# Reading a minibinder's interface with a bacterial epimerase

The starting design is a helical minibinder of 82 residues that rests its first two helices against a loop-rich surface of bacterial dTDP-4-dehydrorhamnose 3,5-epimerase. All structures here are computer predictions, and each outcome is calculated from the modelled interface rather than measured.

Target sequence: MNPGIVDPPTVDSEWSMLQEPTINGVRVKDIRPVVTGDGCLTEVWRKDWDFDGLEIGQVFQRLLDPGAINGWHAHIVTTDRLFCAHGRVRVSLYDGRRSSPTFGAVWQRIIGAERPALILVPPGVWHAVTALGQRPSLLLNLVDQGYDYAAPDHRRLPLDTPHIPLRLR

Starting design: SEEVEKLIASLVDFLDIIENQGEFTYEEINPYLIRWVKKFLKQNGIPEDSSSPASKFLRAIQGWSDEDVKRFLDILREIRAQ

Predicted structure:
């Protein structure tokens, strides 16, 4: 029988995630909810967080069925800030920016109601979102620029594209 | 200057993105470039109507022809190659 492998820690002594983003310009802000006798308060955005120097141009939500995968998507100009308001999702990123110091890197992070976080996805970074668990997942996107119907700012690739070295299933 | 260096680095990022995300005509590129530079100004707290180099650049690109866009992208490609 093969002995097990030590399971390395995923957090530091202050319970912060040890896996920093490996893609230049991607940022994570862990959010600490306030638990009260009647529920839980989670701040999603504050202007004074100085997260990226940009405002919110639009907020939209996407309800994902269990196991659903939405992606791959990228933007030319728009910055995403992804937040999982209910349930649990895996965010998967690929750096397609050729001059980036992290060109070709992939990175994944699980976020959800139990450990809320904002993930900043800059333009040119491909992203996909996988709904985990047995309940629907509610994803919010706080984009810096609202949808422009005359010049839409989104691109997509198939989930199984050979251009991204990451299998989502 | 520091602003100009930041702007050039940002514009190289723009070039990489449009090259990665498909084939665009020069007519299609200029609206994205305008939005990109407006975003750069916001991120750096620079008013669009100021005398800063980035604000002047934003105003200049409004009147660019396809040939101007092409020439600009070729310059960026040369800068990126260095």
């Amino acid at each position: 029988m093969n002995p097990g492998i030590v399971d390395p820690p995923t957090v530091d002594s202050e319970w912060s995630m040890l896996q920093e983003p490996t893609i230049n310009g991607v940022r994570v802000k862990d959010i600490r909810p306030v638990v009260t006798g009647d529920g839980c308060l989670t701040e999603v955005w504050r202007k004074d967080w100085d997260f990226d120097g940009l405002e919110i141009g639009q907020v939209f939500q996407r309800l994902l069925d269990p196991g659903a995968i939405n992606g791959w998507h990228a933007h030319i100009v728009t910055t995403d800030r992804l937040f999982c308001a209910h349930g649990r999702v895996r965010v998967s990123l690929y750096d397609g920016r050729r001059s980036s110091p992290t060109f070709g890197a992939v990175w994944q992070r699980i976020i959800g109601a139990e450990r809320p976080a904002l993930i900043l996805v800059p333009p040119g970074v491909w992203h996909a979102v996988t709904a985990l668990g047995q309940r629907p997942s509610l994803l919010l996107n706080l984009v810096d620029q609202g949808y422009d119907y005359a010049a839409p700012d989104h691109r997509r690739l198939p989930l199984d594209t050979p251009h991204i070295p990451l299998r989502l299933r | 200057s520091e602003e100009v260096e930041k702007l050039i680095a940002s514009l190289v990022d723009f070039l990489d993105i449009i090259e990665n995300q498909g084939e665009f005509t020069y007519e299609e590129i200029n609206p994205y470039l305008i939005r990109w530079v407006k975003k750069f100004l916001k991120q750096n707290g620079i008013p669009e109507d100021s005398s800063s180099p980035a604000s002047k650049f934003l105003r200049a690109i409004q009147g660019w022809s396809d040939e101007d866009v092409k020439r600009f992208l070729d310059i960026l490609r040369e800068i990126r190659a260095q």

The binder's Phe14, Ile17, Phe24, Tyr32 and Trp36 gather around a hydrophobic patch formed by the target's Ile76, Val77 and Pro123. Helix 1 also runs along the target loop that begins at Gly96, while helix 2 reaches the target's Leu54, Asp144 and Asp153. Each candidate makes one mutation in the incumbent, the best design so far, and is compared with it.

## Helix 2 and the target loops beneath it

The first candidate, Gln43His, replaces a binder glutamine that rests on the target's Leu54. Computed binding stays about level, and the starting design remains the incumbent. Histidine lies against the same leucine, so either side chain seems adequate here. Elsewhere, the binder's Lys42 gains a salt bridge to target Glu55, while links to target Trp126 and Asp153 are lost.

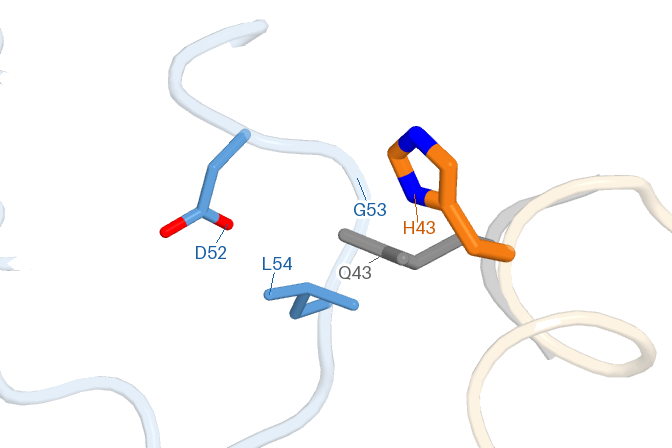
Gln43His near target Asp52, Gly53 and Leu54, with the old side chain in gray, the new one in orange and the target's residues in blue. Only one of the repeated predictions is pictured each time, with dashes for its possible hydrogen bonds; the text counts only contacts that most of the models share.

Lys39Gln changes a lysine that touches the target's Leu54, hydrogen bonds to its Thr79 and Val77 backbone, and forms a salt bridge with its Asp144. The predicted effect is strongly negative. No reliable pose emerges, so the new contacts are unknown. Glutamine is shorter and uncharged, and it probably cannot satisfy the oxygen atoms gathered around the lysine's tip.

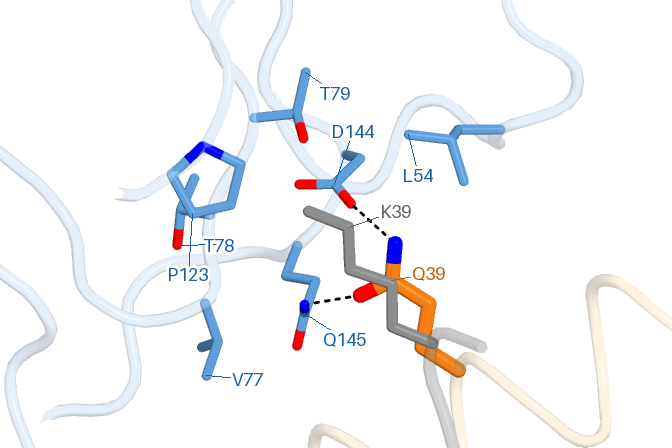
Lys39Gln, shown with target residues including Val77, Thr79 and Asp144.

The binder's Tyr32 lays its ring on target Ile76 and Val77 and hydrogen bonds to the backbone of target Pro152. With Tyr32Ser, computed binding goes down. Serine only grazes the two hydrophobic residues, which suggests that the ring's coverage matters. Several polar contacts shift too, and new salt bridges to target Arg155 and Glu55 do not make up the difference.

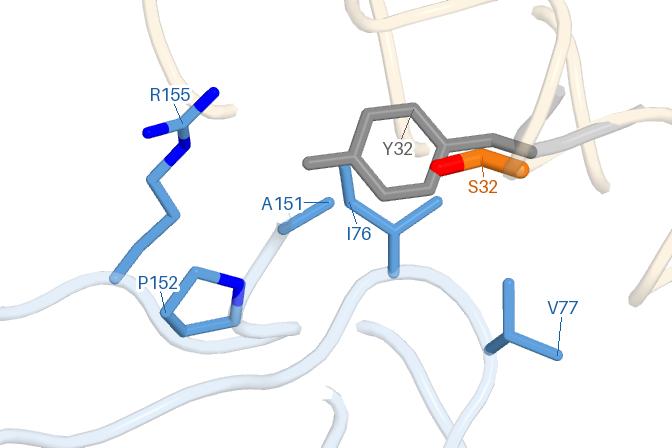
Tyr32Ser beside target Ile76, Val77 and Pro152.

Lys39Leu puts a hydrophobic side chain in place of the lysine that meets target Leu54, Val77, Thr79 and Asp144. This candidate comes out far behind in the prediction, and its placement on the target is too uncertain to interpret. Since neither a neutral polar residue nor a greasy one substitutes, the position likely needs lysine's reach and positive charge.

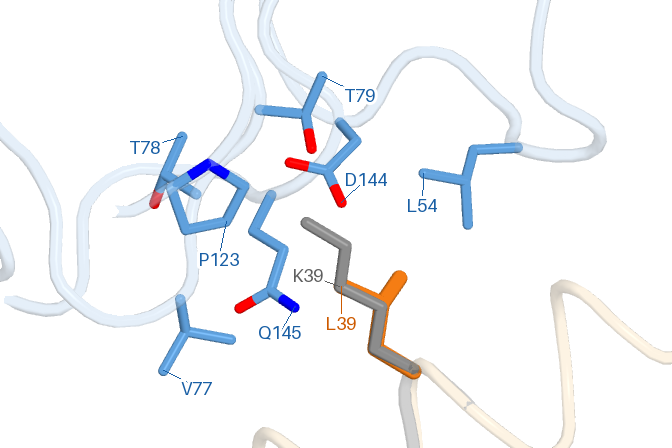
Lys39Leu laid onto the earlier design's pose, near target Leu54, Thr79 and Asp144.

## Helix 1 and the binder loop that follows it

Asp13Met alters a binder aspartate that has no consistent contact with the target. Computed binding goes up, and the candidate becomes the incumbent. Methionine settles against target Arg97 and Ser100. Its long, flexible side chain plausibly spans a gap that aspartate cannot, and an arginine's hydrocarbon stem can offer a surface for nonpolar packing.

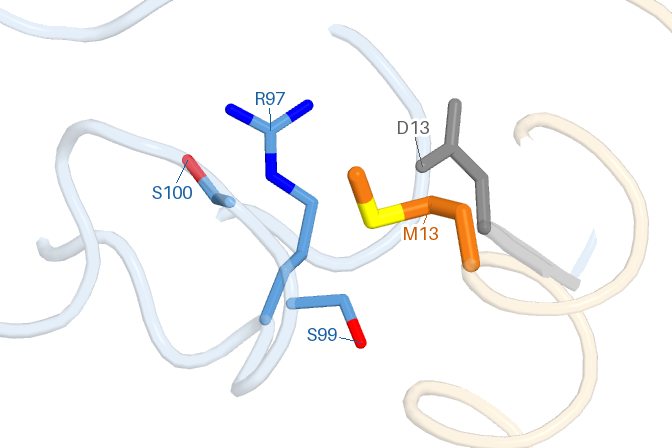
Asp13Met with target Arg97, Ser99 and Ser100.

In the loop after helix 1, Phe24Gln swaps out a ring that leans on target Ile76 and Arg155. The predicted effect is roughly neutral, so Phe24 stays. Glutamine makes no lasting contact, and the binder's Gln21 rearranges, losing its hydrogen bond to the target's His75 backbone and bonding to target Arg155 through its side chain instead of its backbone. Either the ring contributes little or this adjustment offsets its loss.

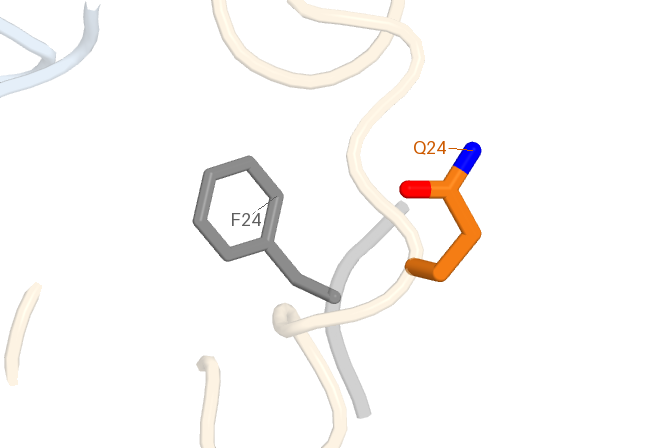
Phe24Gln with the old binder laid onto the new pose and no target residue near enough to draw.

The binder's Asp16 touches target Arg98 and Ser99, hydrogen bonding to both the side chain and backbone of the latter. Asp16Ser comes out about even in the prediction and is not carried forward. Serine preserves those contacts, suggesting that this position can manage without a negative charge, even beside an arginine.

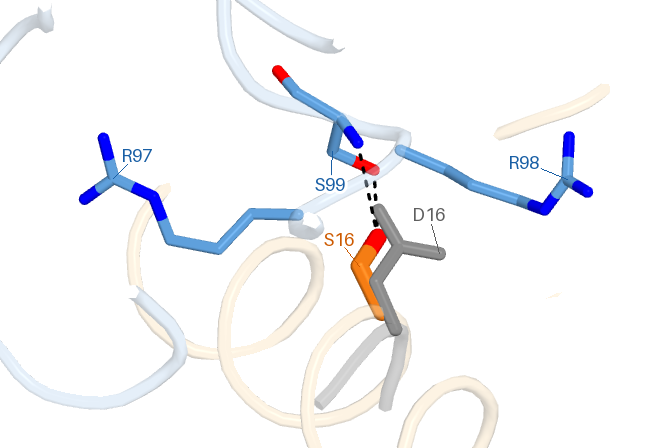
Asp16Ser alongside target Arg97, Arg98 and Ser99.

## Around the target's Ile76 and Val77

Tyr32Phe removes the hydroxyl from the tyrosine that covers target Ile76 and Val77 and bonds to the target's Pro152 backbone. The result is expected to be a stronger binder, and Phe32 joins Met13 in the incumbent. The hydrogen bond is gone, but the ring keeps its hydrophobic partners and now also meets target Asp153, while the binder's Met13 picks up target Ser99. Perhaps the hydroxyl's bond does not repay the cost of taking it out of water.

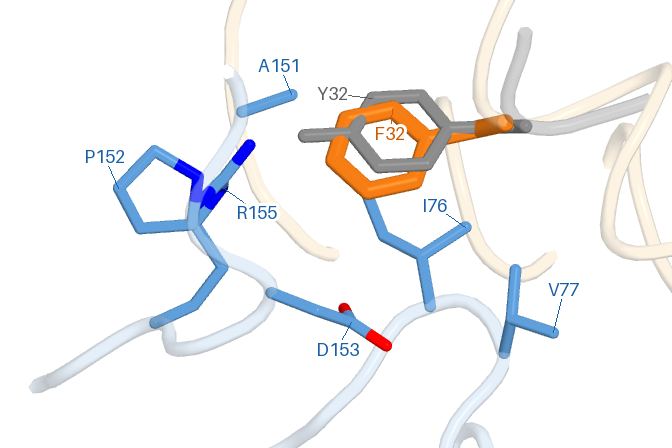
Tyr32Phe among target Ile76, Val77, Pro152 and Asp153.

Phe32Asn exchanges that ring, seated on target Ile76, Val77 and Asp153, for a small amide. Computed binding drops sharply. Asparagine still reaches Ile76 and Val77 but not Asp153, and hydrogen bonds to target Trp126 and Gln145 disappear elsewhere. Together with serine, it suggests that merely touching this patch is insufficient and that a broad nonpolar face suits it best.

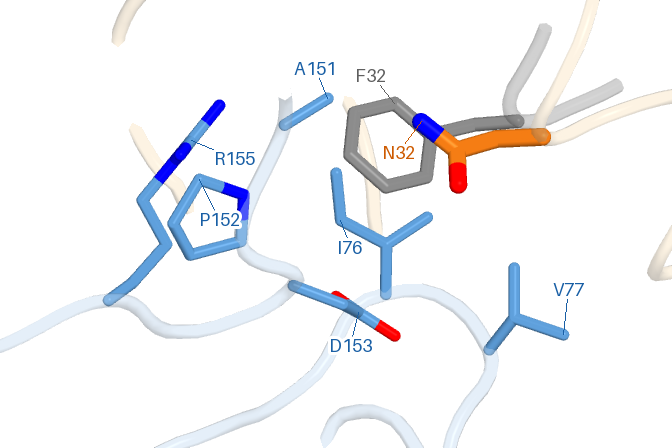
Phe32Asn next to target Ile76, Val77 and Asp153.

The binder's Gln21 fits against target Ala74, His75 and Arg155, with a hydrogen bond to the His75 backbone. Gln21Asn shortens it by one carbon, and the predicted effect is negative. Asparagine contacts target Ile76 and Arg155 but no longer reaches Ala74 or His75. The binder's Phe14 and Ile18 also come away from Ile76, so the shorter amide may disturb how the helix sits.

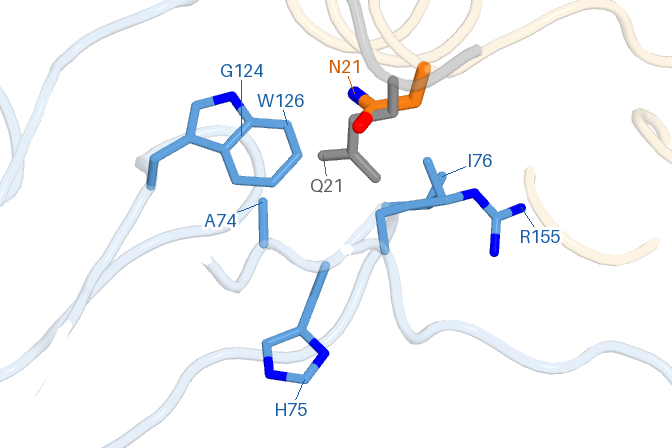
Gln21Asn with target Ala74, His75, Ile76 and Arg155.

On helix 2, Arg35Pro replaces an arginine that lies on target Val77, hydrogen bonds to target Gln145 and pairs its charge with target Asp153. The candidate is expected to be a weaker binder. Proline only brushes Val77 and makes neither polar link. It also lacks the backbone hydrogen used in helical bonding, so strain in helix 2 may add to the cost.

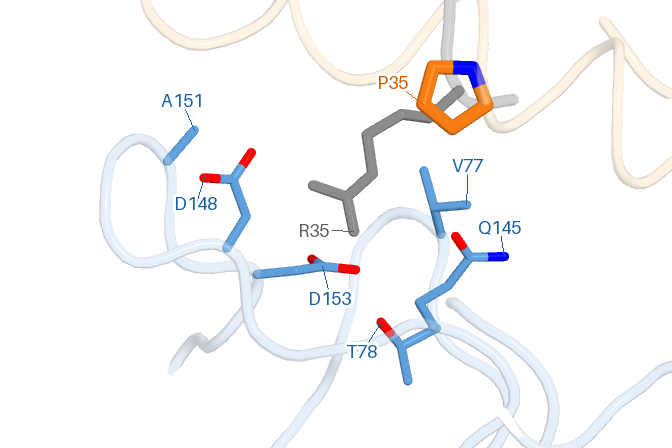
Arg35Pro near target Val77, Gln145 and Asp153.

Gln21Phe places an aromatic ring where glutamine meets target Ala74, His75 and Arg155. It comes out behind in the prediction. Phenylalanine keeps those neighbours and adds target Ile76 and Trp126, yet its ring cannot supply the hydrogen bond to His75, and the binder's Phe14 and Ile18 again lose Ile76. Glutamine seems to have the length and polarity to bond here while leaving the adjacent packing intact.

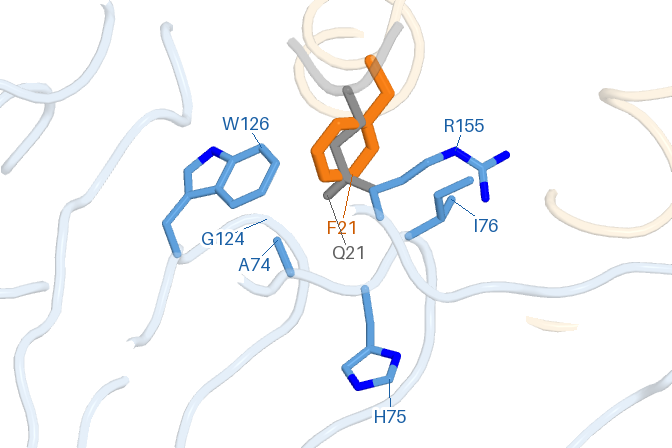
Gln21Phe among target Ala74, His75, Ile76, Trp126 and Arg155.

The binder's Ile17 nestles among target Ile76, Pro123 and Gly124. For Ile17Phe, the predicted effect is large and negative. The ring retains Ile76 and Gly124 but loses Pro123, and the binder's nearby Asn20 trades its bond to target Trp126 for one to the target's Gly96 backbone. Both side chains are hydrophobic, so shape is the likely issue: a compact, branched residue appears to fit where a large, flat one does not.

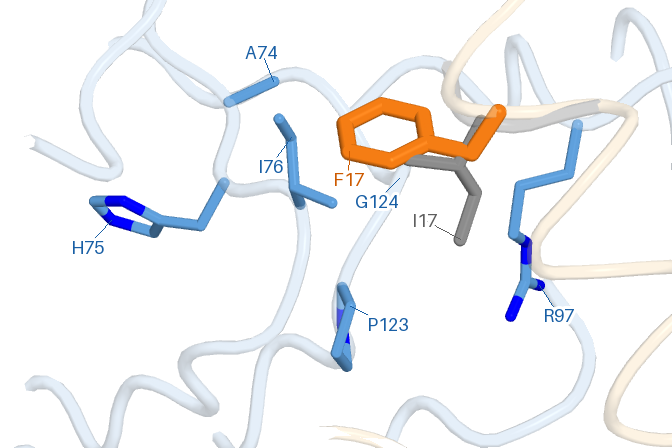
Ile17Phe beside target Ile76, Pro123 and Gly124.

## Along the target loop from Gly96 to Ser100

Met13Arg substitutes another long side chain for the methionine lying on target Arg97, Ser99 and Ser100. Computed binding goes down. Like the original aspartate, arginine finds no stable contact, and its charge may be repelled by target Arg97. Length alone therefore seems insufficient without methionine's nonpolar character.

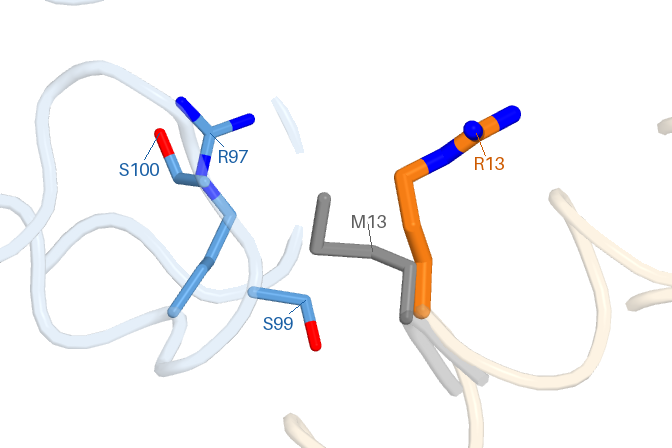
Met13Arg with target Arg97, Ser99 and Ser100.

Asn20Asp changes the amide that touches target Gly96 and hydrogen bonds to target Trp126 into a carboxylate. This candidate comes out ahead in the prediction and takes over as the incumbent. Aspartate keeps both contacts and adds a hydrogen bond to target His163. Nearby, the binder's Ile17 gains target Arg97 and its Met13 loses target Ser99. A carboxylate accepts hydrogen bonds at both oxygens, which probably suits the ring NH groups of tryptophan and histidine.

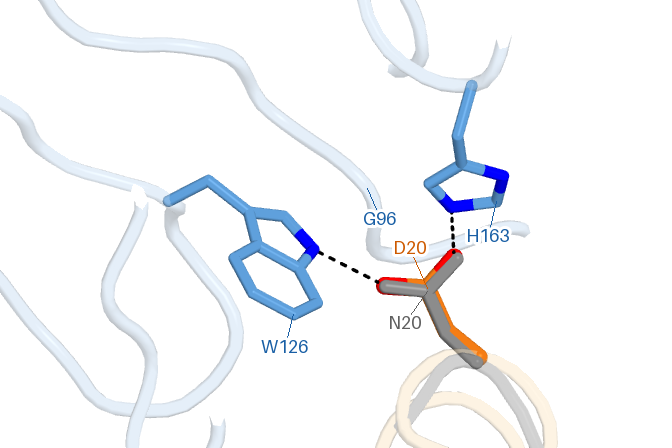
Asn20Asp with target Gly96, Trp126 and His163.

On helix 4, Arg80Ser replaces a binder arginine whose positive charge sits close to that of target Arg98. Computed binding is essentially unchanged, and the incumbent keeps Arg80. Serine ends the close approach but makes no regular contact of its own. Any repulsion was probably mild, perhaps because water screens it.

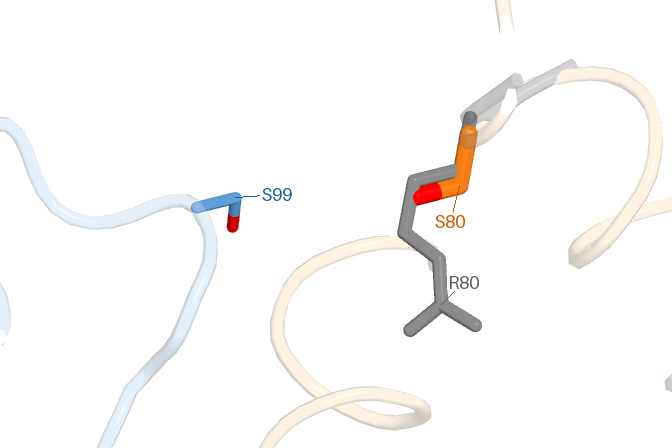
Arg80Ser near target Ser99.

## The interface as a whole

The best design carries Asp13Met, Tyr32Phe and Asn20Asp, and it is expected to be a much stronger binder than the starting design.

Final design: SEEVEKLIASLVMFLDIIEDQGEFTYEEINPFLIRWVKKFLKQNGIPEDSSSPASKFLRAIQGWSDEDVKRFLDILREIRAQ

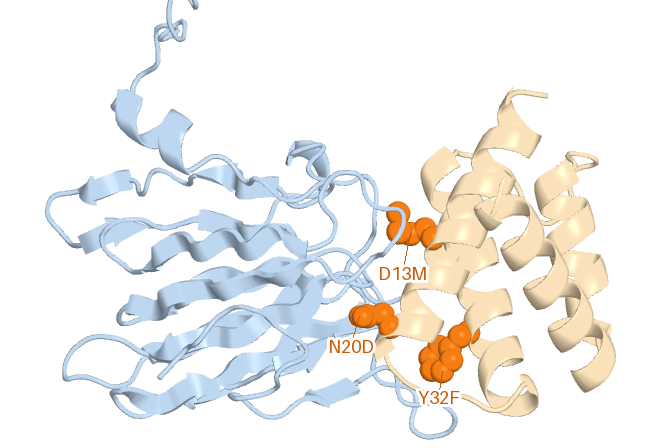
The whole final complex, with the target in pale blue, the binder in pale orange and the side chains that differ from the start as orange spheres.

The predictions favor a binder that covers the target's Ile76, Val77 and Pro123 with well-fitted hydrophobic residues: a compact, branched isoleucine at position 17 and a nonpolar aromatic ring at 32. The binder's Phe14, Ile18 and Trp36 complete this cover, though no candidate tests them.

Around that core, they favor lysine at binder position 39 for target Asp144 and Thr79, arginine at 35 for target Val77 and Gln145, glutamine at 21 for target His75 and Arg155, and aspartate at 20 for target Trp126 and His163. A flexible, nonpolar methionine at 13 extends the interface to target Arg97. Binder positions 16, 24, 43 and 80 each tolerate the one substitution tried.

The changes to avoid most, by these predictions, are a neutral residue at 39, a bulky ring at 17 and a small polar side chain at 32. Proline at 35, arginine at 13 and a shorter or aromatic residue at 21 also lower computed binding.